Researcher: The target is the HigA family addiction module antidote protein from Bacteroidota.

Target sequence: MTMFAPAHPGELIKETIEGLREETGNKLTLEEVASGLDISRKTLSAIINQKQGISPEMALKLAKAFNTSPNFWLSTRKL

Starting minibinder sequence: QSESLASALMRYFRYIQEKVEEIIDKLEETGSENAPEKFAEIIRKIFKNPKRRRVRKAILKFYAEEYREENPSLSELIEALLEELEKLEEER

Co-folded model of the target and the binder:
């Protein structure tokens, strides 16, 4: 077992939102981010709080939004 | 307006991911030597930009997991980098 727990995609999304908030001074809401990602606020909150894993459909949405491969999101720890 | 925000989020993440990939390439170039001066330079670069440090750490964690089986030496270097960053943040 590694020294670090495997990363959850919720952590990555959370840190990206917070980083953008700090760089722009913009007070992004989860509702605004969810709308931009074409998902519900409830779904975004569940992913950020690591209450649910990433489905293949969600991986495709995240890959499109973040310009990654879908596999990038599927290779992380799932709940 | 929400599309513009989503685009900004995507560009921010993509830019940071590209910079992290450059760091990983540099770590891979040092290979098993793990030269202390190059390692320290990477740490200073990351720590100098506190606004992006959390995002870079999150992406580094993903890459450490990604490489665990196919390139364990690189995964260990990434984990060592993360450990040193956490130590410096505790001293803040």
């Amino acid at each position: 077992m590694t020294m670090f727990a495997p990363a959850h995609p919720g952590e990555l999304i959370k840190e990206t939102i917070e980083g953008l908030r700090e760089e722009t001074g913009n007070k992004l809401t989860l509702e605004e981010v969810a709308s931009g990602l074409d998902i519900s606020r409830k779904t975004l909150s569940a992913i950020i709080n690591q209450k649910q894993g990433i489905s293949p459909e969600m991986a495709l949405k995240l890959a499109k939004a973040f310009n990654t491969s879908p596999n990038f999101w599927l290779s992380t720890r799932k709940l | 307006q929400s599309e513009s925000l989503a685009s900004a989020l995507m560009r921010y993440f993509r830019y940071i991911q590209e910079k992290v990939e450059e760091i990983i390439d540099k770590l891979e170039e040092t290979g098993s030597e793990n030269a202390p001066e190059k390692f320290a330079e990477i740490i200073r670069k990351i720590f100098k930009n506190p606004k992006r440090r959390r995002v870079r750490k999150a992406i580094l964690k993903f890459y450490a997991e990604e490489y665990r089986e196919e390139n364990p030496s690189l995964s260990e270097l990434i984990e060592a980098l993360l450990e040193e960053l956490e130590k410096l943040e505790e001293e803040r």

Modeller: All structures and effects of edits here come from computed predictions, not measurements.

Researcher: Does the binder gain or lose affinity with Glu90Ala, in its fourth helix?

Modeller: Neither; predicted affinity is about the same. The binder has no reliable placement on the target with either residue, so there are no contacts to compare. The starting design remains the parent.

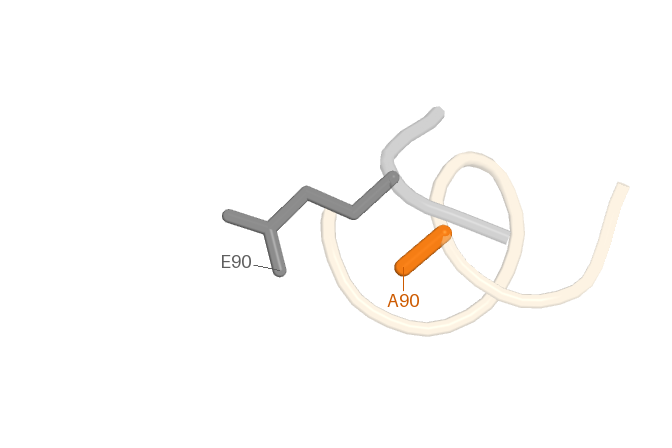
Glu90Ala is shown with the old side chain gray and the new one orange; target residues, blue in close-ups, are too distant to appear here. Dashes in these pictures mark polar contacts in a single prediction; a bond that most other predictions lack is treated as absent in the text.

Researcher: Would Arg68Tyr with Glu79His compromise the binder's hold?

Modeller: Unlikely; the predicted hold hardly changes. The parent's placement is uncertain, whereas here Tyr68, in the third helix, grazes target Met1, and His79, in the fourth, rests against target Phe4. These contacts near the start of the target chain bring no clear benefit, and neither edit is kept.

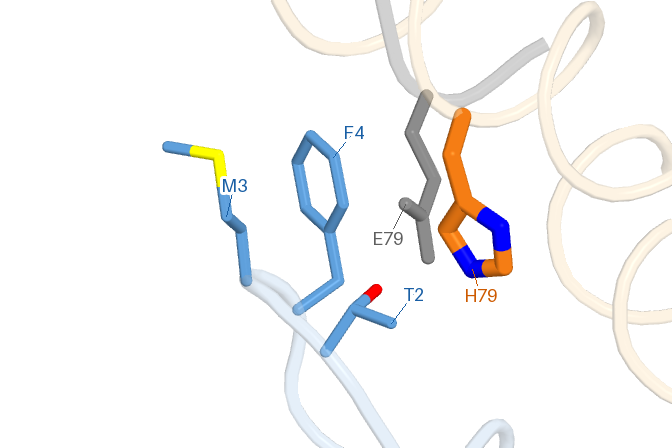
Glu79His is shown with target Thr2, Met3 and Phe4.

Researcher: Is the Met10Phe design, edited in the first helix, a stronger binder than the parent?

Modeller: Yes, it is predicted to be stronger. The binder now has a defined placement, with Phe10 against target Gly36, Leu37, Ala65 and Phe66. A broad, rigid ring plausibly fills this nonpolar patch better than flexible methionine. This design becomes the parent.

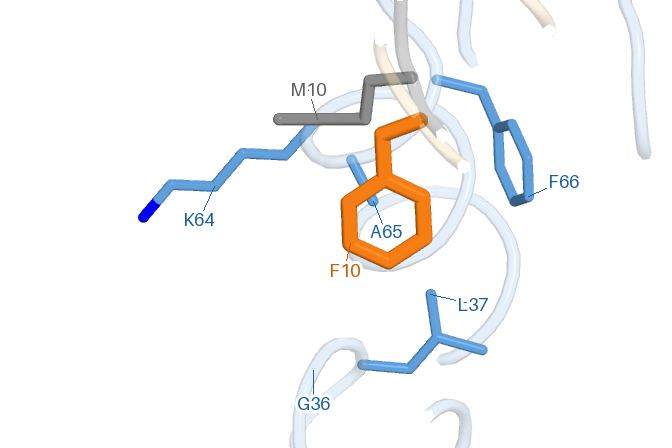
Met10Phe is shown with target Gly36, Leu37, Lys64, Ala65 and Phe66.

Researcher: Does Val55Ala, in the third helix, raise or lower affinity?

Modeller: It lowers predicted affinity. Val55 sits against target Glu15, while alanine only brushes Glu15 and Thr16. Glutamate has a nonpolar stretch beneath its charged tip, which valine's branches probably cover better. Valine stays.

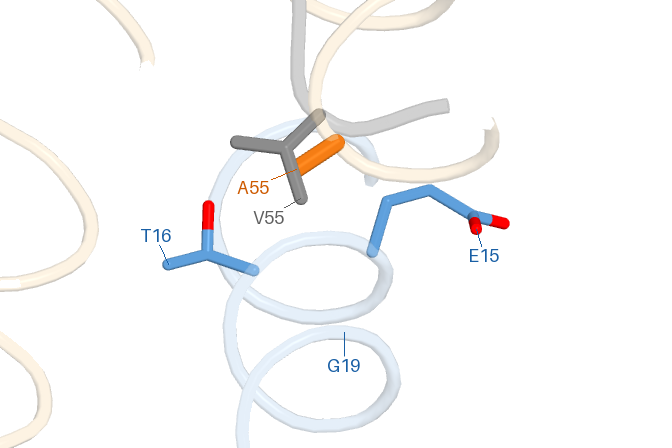
Val55Ala is shown with target Glu15, Thr16 and Gly19.

Researcher: Would Phe10Leu loosen the hold on the target?

Modeller: Yes, the modelled hold weakens. Phenylalanine's packing against target Gly36, Leu37, Ala65 and Phe66 gives way to an uncertain placement. Leucine and methionine both fall short here, suggesting that the patch favors the ring's size and shape beyond simple hydrophobicity. Phe10 is retained.

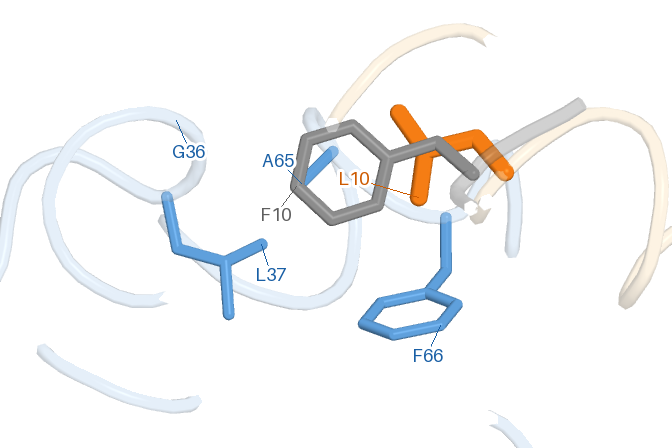
Phe10Leu is shown with target Gly36, Leu37, Ala65 and Phe66.

Researcher: Is a design combining Phe10Leu and Leu82Met stronger than the parent?

Modeller: No, it is predicted to be far weaker, with no dependable placement. The ring again leaves its nonpolar patch, while binder Leu82, in the fourth helix, has no consistent target contact to lose. The drop exceeds that of Phe10Leu alone, hinting that Leu82Met adds harm, though the contacts do not say why. Both edits are dropped.

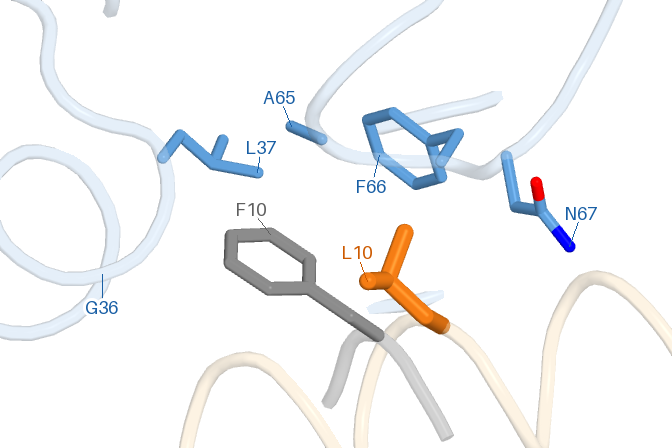
Phe10Leu, from the paired edits, is shown with target Gly36, Leu37, Ala65, Phe66 and Asn67.

Researcher: Does the Phe13Leu design gain or lose affinity?

Modeller: It loses a great deal of predicted affinity. Phe13, a turn along the first helix from Phe10, lies against target Leu12, Thr16 and Phe66; with leucine, the binder has no clear position. Both binder rings meet target Phe66, so they may form a continuous nonpolar surface that the smaller leucine interrupts. Phe13 stays.

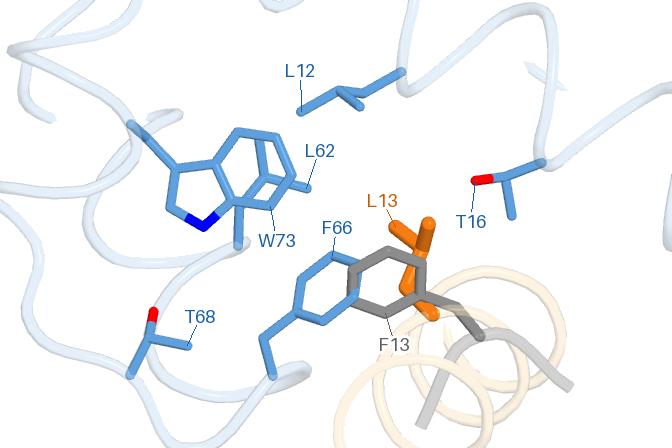
Phe13Leu is shown with target Leu12, Thr16, Leu62, Phe66, Thr68 and Trp73.

Researcher: Would Lys51Asp with Glu79Asp compromise the hold?

Modeller: Yes, severely in the prediction, which no longer settles on a binding arrangement. In the parent, loop residue Lys51 skims target Glu22 and Glu23, and binder Glu79 makes no regular contact. Putting a negative charge beside those glutamates could cause repulsion, but neither edit appears alone, so the cause is unresolved. The parent stands.

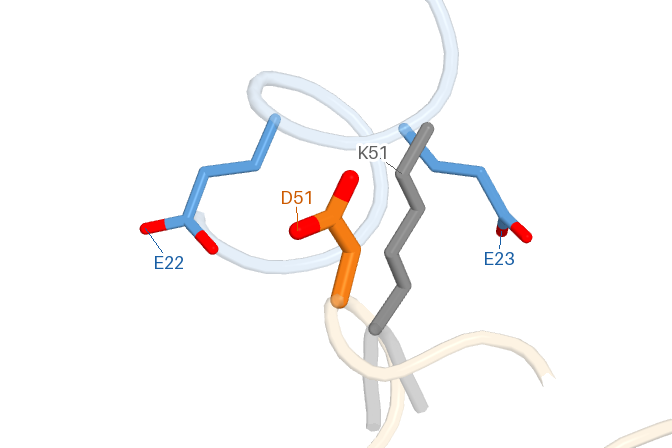
Lys51Asp is shown with target Glu22 and Glu23.

Researcher: Do Leu9Val and Lys61Arg together make a stronger binder?

Modeller: No, computed binding is much weaker, and the placement becomes unreliable. Leu9, in the first helix, nestles among target Thr16, Ile17, Leu20, Leu28 and Val33. Lys61, in the third, touches target Ala7 and forms a salt bridge with Glu11. Valine is shorter and less suited to helices, while arginine keeps the charge but changes its geometry. Either could contribute, and neither is kept.

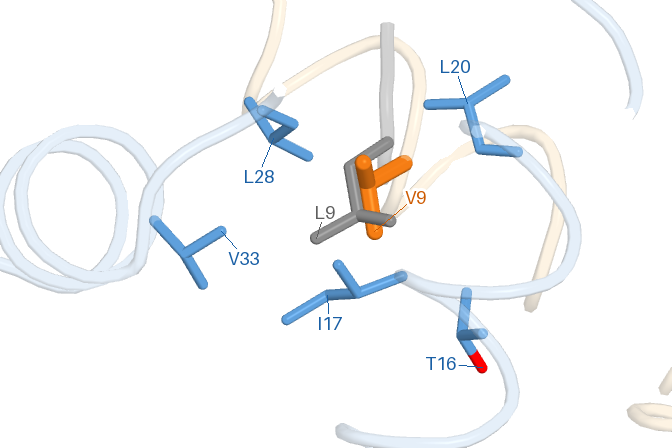
Leu9Val is shown with target Thr16, Ile17, Leu20, Leu28 and Val33.

Researcher: Does affinity rise or fall with Tyr12Leu, in the first helix?

Modeller: Predicted affinity falls sharply. Tyr12 lies along target Thr16, Gly19, Leu20 and Glu23, while the leucine design cannot be placed with confidence. Glycine leaves a shallow opening on the target helix, which a flat ring probably covers better than a branched chain. Tyrosine stays.

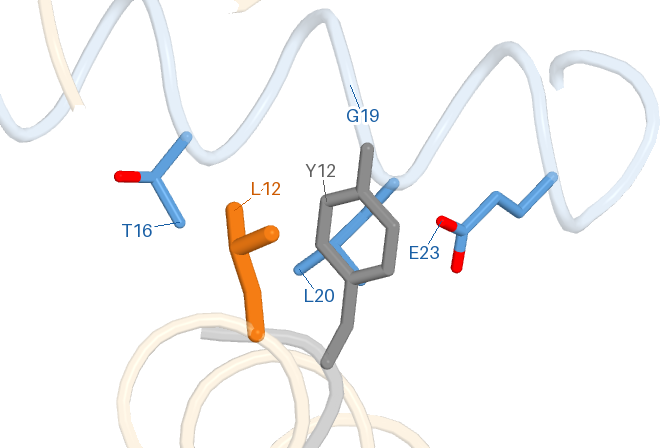
Tyr12Leu is shown with target Thr16, Gly19, Leu20 and Glu23.

Researcher: Would Arg14Thr with Arg54Leu weaken the hold?

Modeller: Yes, the expected hold is far weaker, without a well-defined complex. Arg14, in the first helix, leans on target Asn67. Arg54, in the third, packs against target Glu15 and forms salt bridges with it and Glu22. Both replacements are shorter and uncharged, so lost reach or lost attraction may matter, but their shares cannot be separated. Both arginines remain.

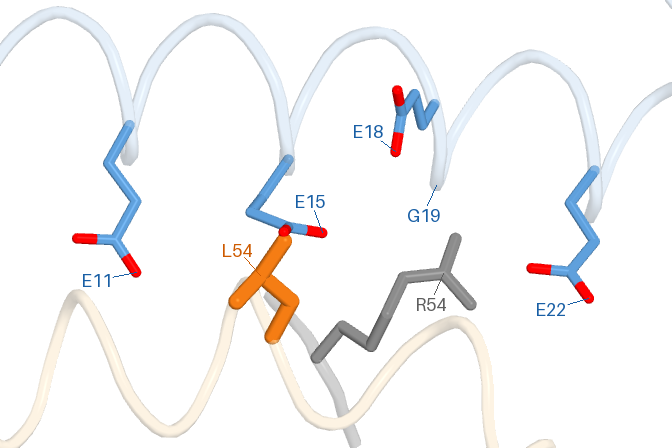
Arg54Leu is overlaid on the parent's pose with target Glu11, Glu15, Glu18, Gly19 and Glu22.

Researcher: Is the Glu66Asp design stronger than the parent?

Modeller: No, it is predicted to be about equivalent. Glu66, in the third helix, only grazes target Phe72 and Ser75, and the shorter aspartate has no persistent contact. Such a light touch apparently contributes little in this parent, which is kept unchanged.

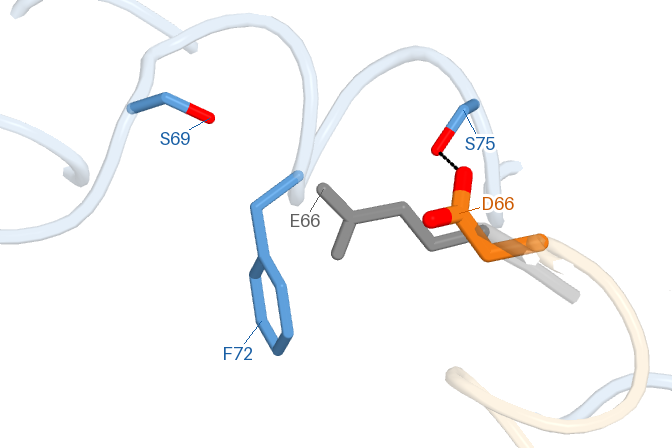
Glu66Asp is shown with target Ser69, Phe72 and Ser75.

Researcher: Does the Tyr12Glu design gain or lose affinity?

Modeller: It suffers a large predicted loss. The ring's contacts with target Thr16, Gly19, Leu20 and Glu23 disappear, along with any clear placement. Glutamate might repel target Glu23, but neutral leucine also fares badly, so losing the tyrosine ring is the likelier shared explanation. The edit is discarded.

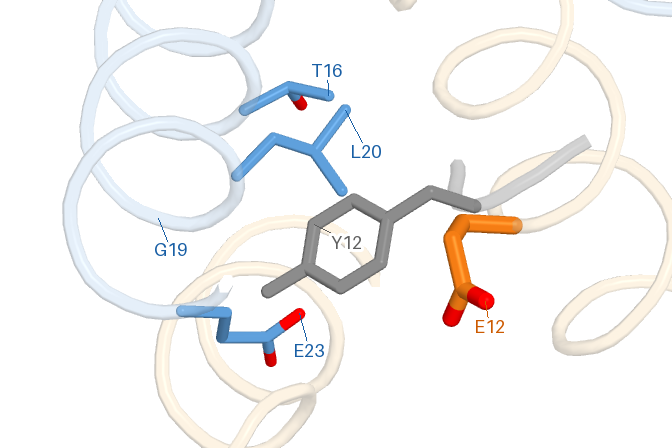
Tyr12Glu is shown with target Thr16, Gly19, Leu20 and Glu23.

Researcher: Would Phe62Met, in the third helix, compromise the hold?

Modeller: Unlikely; the hold is predicted to tighten. Phenylalanine contacts target Ala7, His8, Pro9, Leu12, Phe72 and Thr76. Methionine gives up Ala7 and His8, keeps the rest and reaches Trp73. Elsewhere, binder Tyr12 gains a hydrogen bond to the backbone of target Gly19, binder Tyr63 meets target Phe72, and binder Glu65 meets target Thr76. A flexible chain may fit among the target's rings more easily, letting nearby surfaces close in. This design becomes the parent.

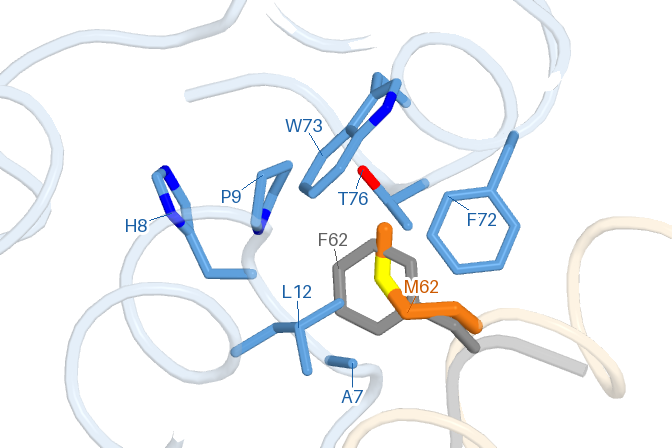
Phe62Met is shown with target Ala7, His8, Pro9, Leu12, Phe72, Trp73 and Thr76.

Researcher: Is the design with Ala58Leu and Glu79Tyr a stronger binder?

Modeller: Yes, modelled binding is stronger. Ala58, in the third helix, touches only target Leu12, whereas leucine also reaches Ala7, Glu11 and Glu15. Binder Glu79 rests on target Phe4 in this parent, while tyrosine merely brushes Met1 and Met3. Binder Ile59 gains contact with target Phe72 and binder Glu65 with target Pro6, although binder Lys61 loses its salt bridge to target Glu11. Leucine filling spare room is a plausible explanation, but neither edit is isolated. Both pass into the new parent.

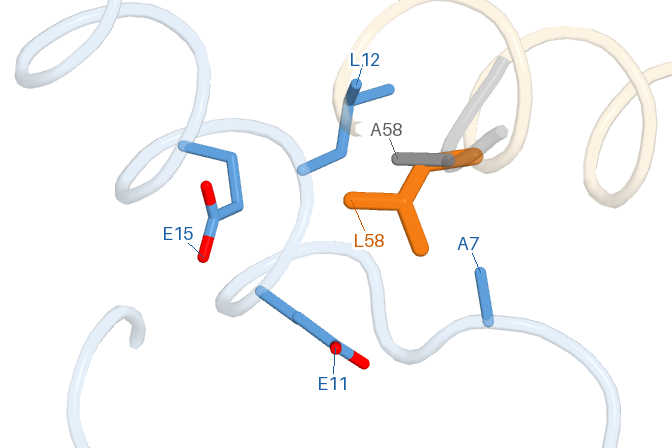
Ala58Leu is shown with target Ala7, Glu11, Leu12 and Glu15.

Researcher: Does Asn49Arg with Leu82Ile raise or lower affinity?

Modeller: It greatly lowers predicted affinity and leaves the placement uncertain. In the parent, loop residue Asn49 has no consistent target contact, and Leu82 only skims target Met3, so the contacts do not explain the loss. Either edit might disturb the binder's own shape. Neither is kept.

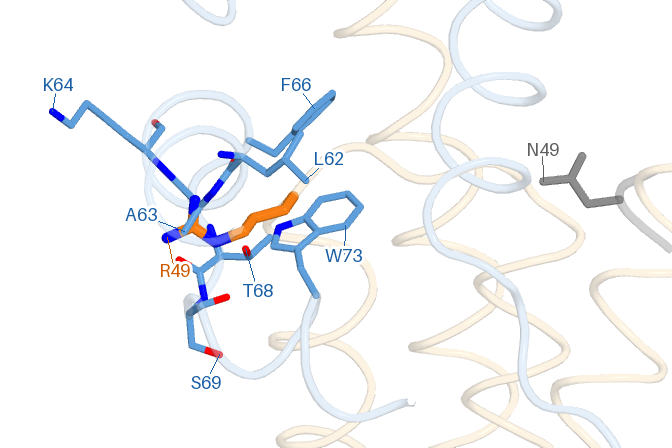
Asn49Arg is overlaid on the parent's pose with target Leu62, Ala63, Lys64, Phe66, Thr68, Ser69 and Trp73.

Researcher: Would Arg54Lys loosen the hold?

Modeller: Yes, the predicted hold weakens. Lysine still lies against target Glu15 but lacks arginine's salt bridge to it, and binder Glu65 loses contact with target Pro6. Positive charge alone seems insufficient; arginine's longer reach and broad tip probably pair better with the glutamate. Arg54 stays.

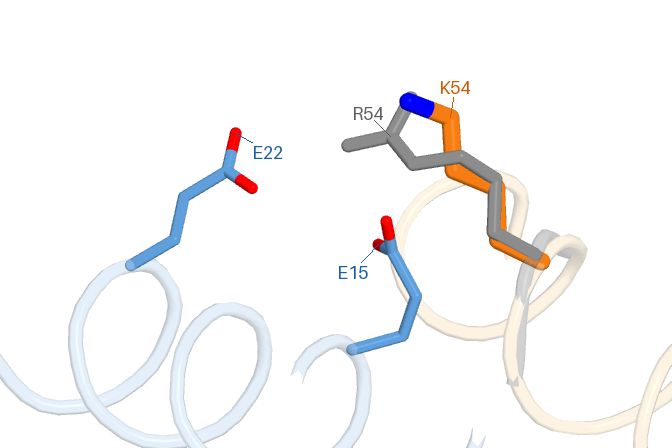
Arg54Lys is shown with target Glu15 and Glu22.

Researcher: Which design is best overall?

Modeller: The one carrying Met10Phe, Ala58Leu, Phe62Met and Glu79Tyr. It is predicted to bind far better than the starting design, with a confidently modelled interface.

Its sequence is: QSESLASALFRYFRYIQEKVEEIIDKLEETGSENAPEKFAEIIRKIFKNPKRRRVRKLILKMYAEEYREENPSLSELIYALLEELEKLEEER

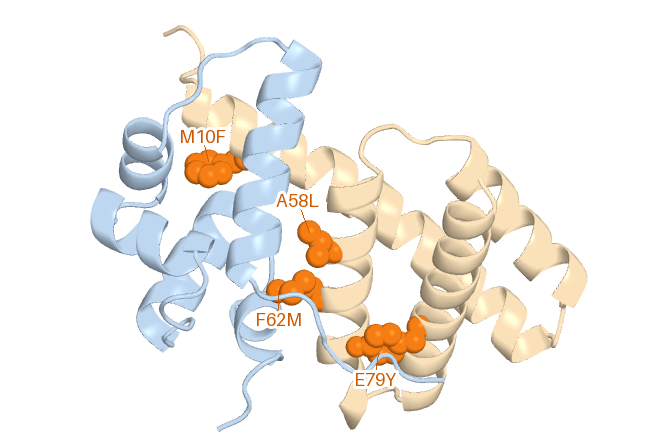
The whole complex is shown with the target pale blue, the binder pale orange and side chains that differ from the start as orange spheres.

Researcher: What does this target want from a binder?

Modeller: The predictions favor a largely nonpolar face built from the binder's first and third helices. On the first, they favor aromatic rings: Phe10 and Phe13 around target Phe66, and Tyr12 over target Gly19. Binder Leu9 sits alongside, against target Ile17, Leu20 and Val33. On the third, they favor valine over alanine at 55 and flexible methionine at 62, beside target Phe72 and Trp73. Leucine at 58 extends this face, though its benefit is seen only together with Tyr79.

At the polar rim, they favor binder Arg54 paired with target Glu15. The best design also has a salt bridge from binder Arg52 to target Glu23, and hydrogen bonds from binder Arg14 and Gln17 to the target backbone at Ala65 and Asn67, respectively, though their individual worth is unknown.

The predictions argue against replacing the first helix's interface rings with leucine, putting glutamate at 12, or treating lysine as a substitute for Arg54. Less certainly, since the evidence comes from paired edits, they discourage shortening Leu9, placing an acid at 51 near the target's glutamates, and altering binder Asn49 or Leu82.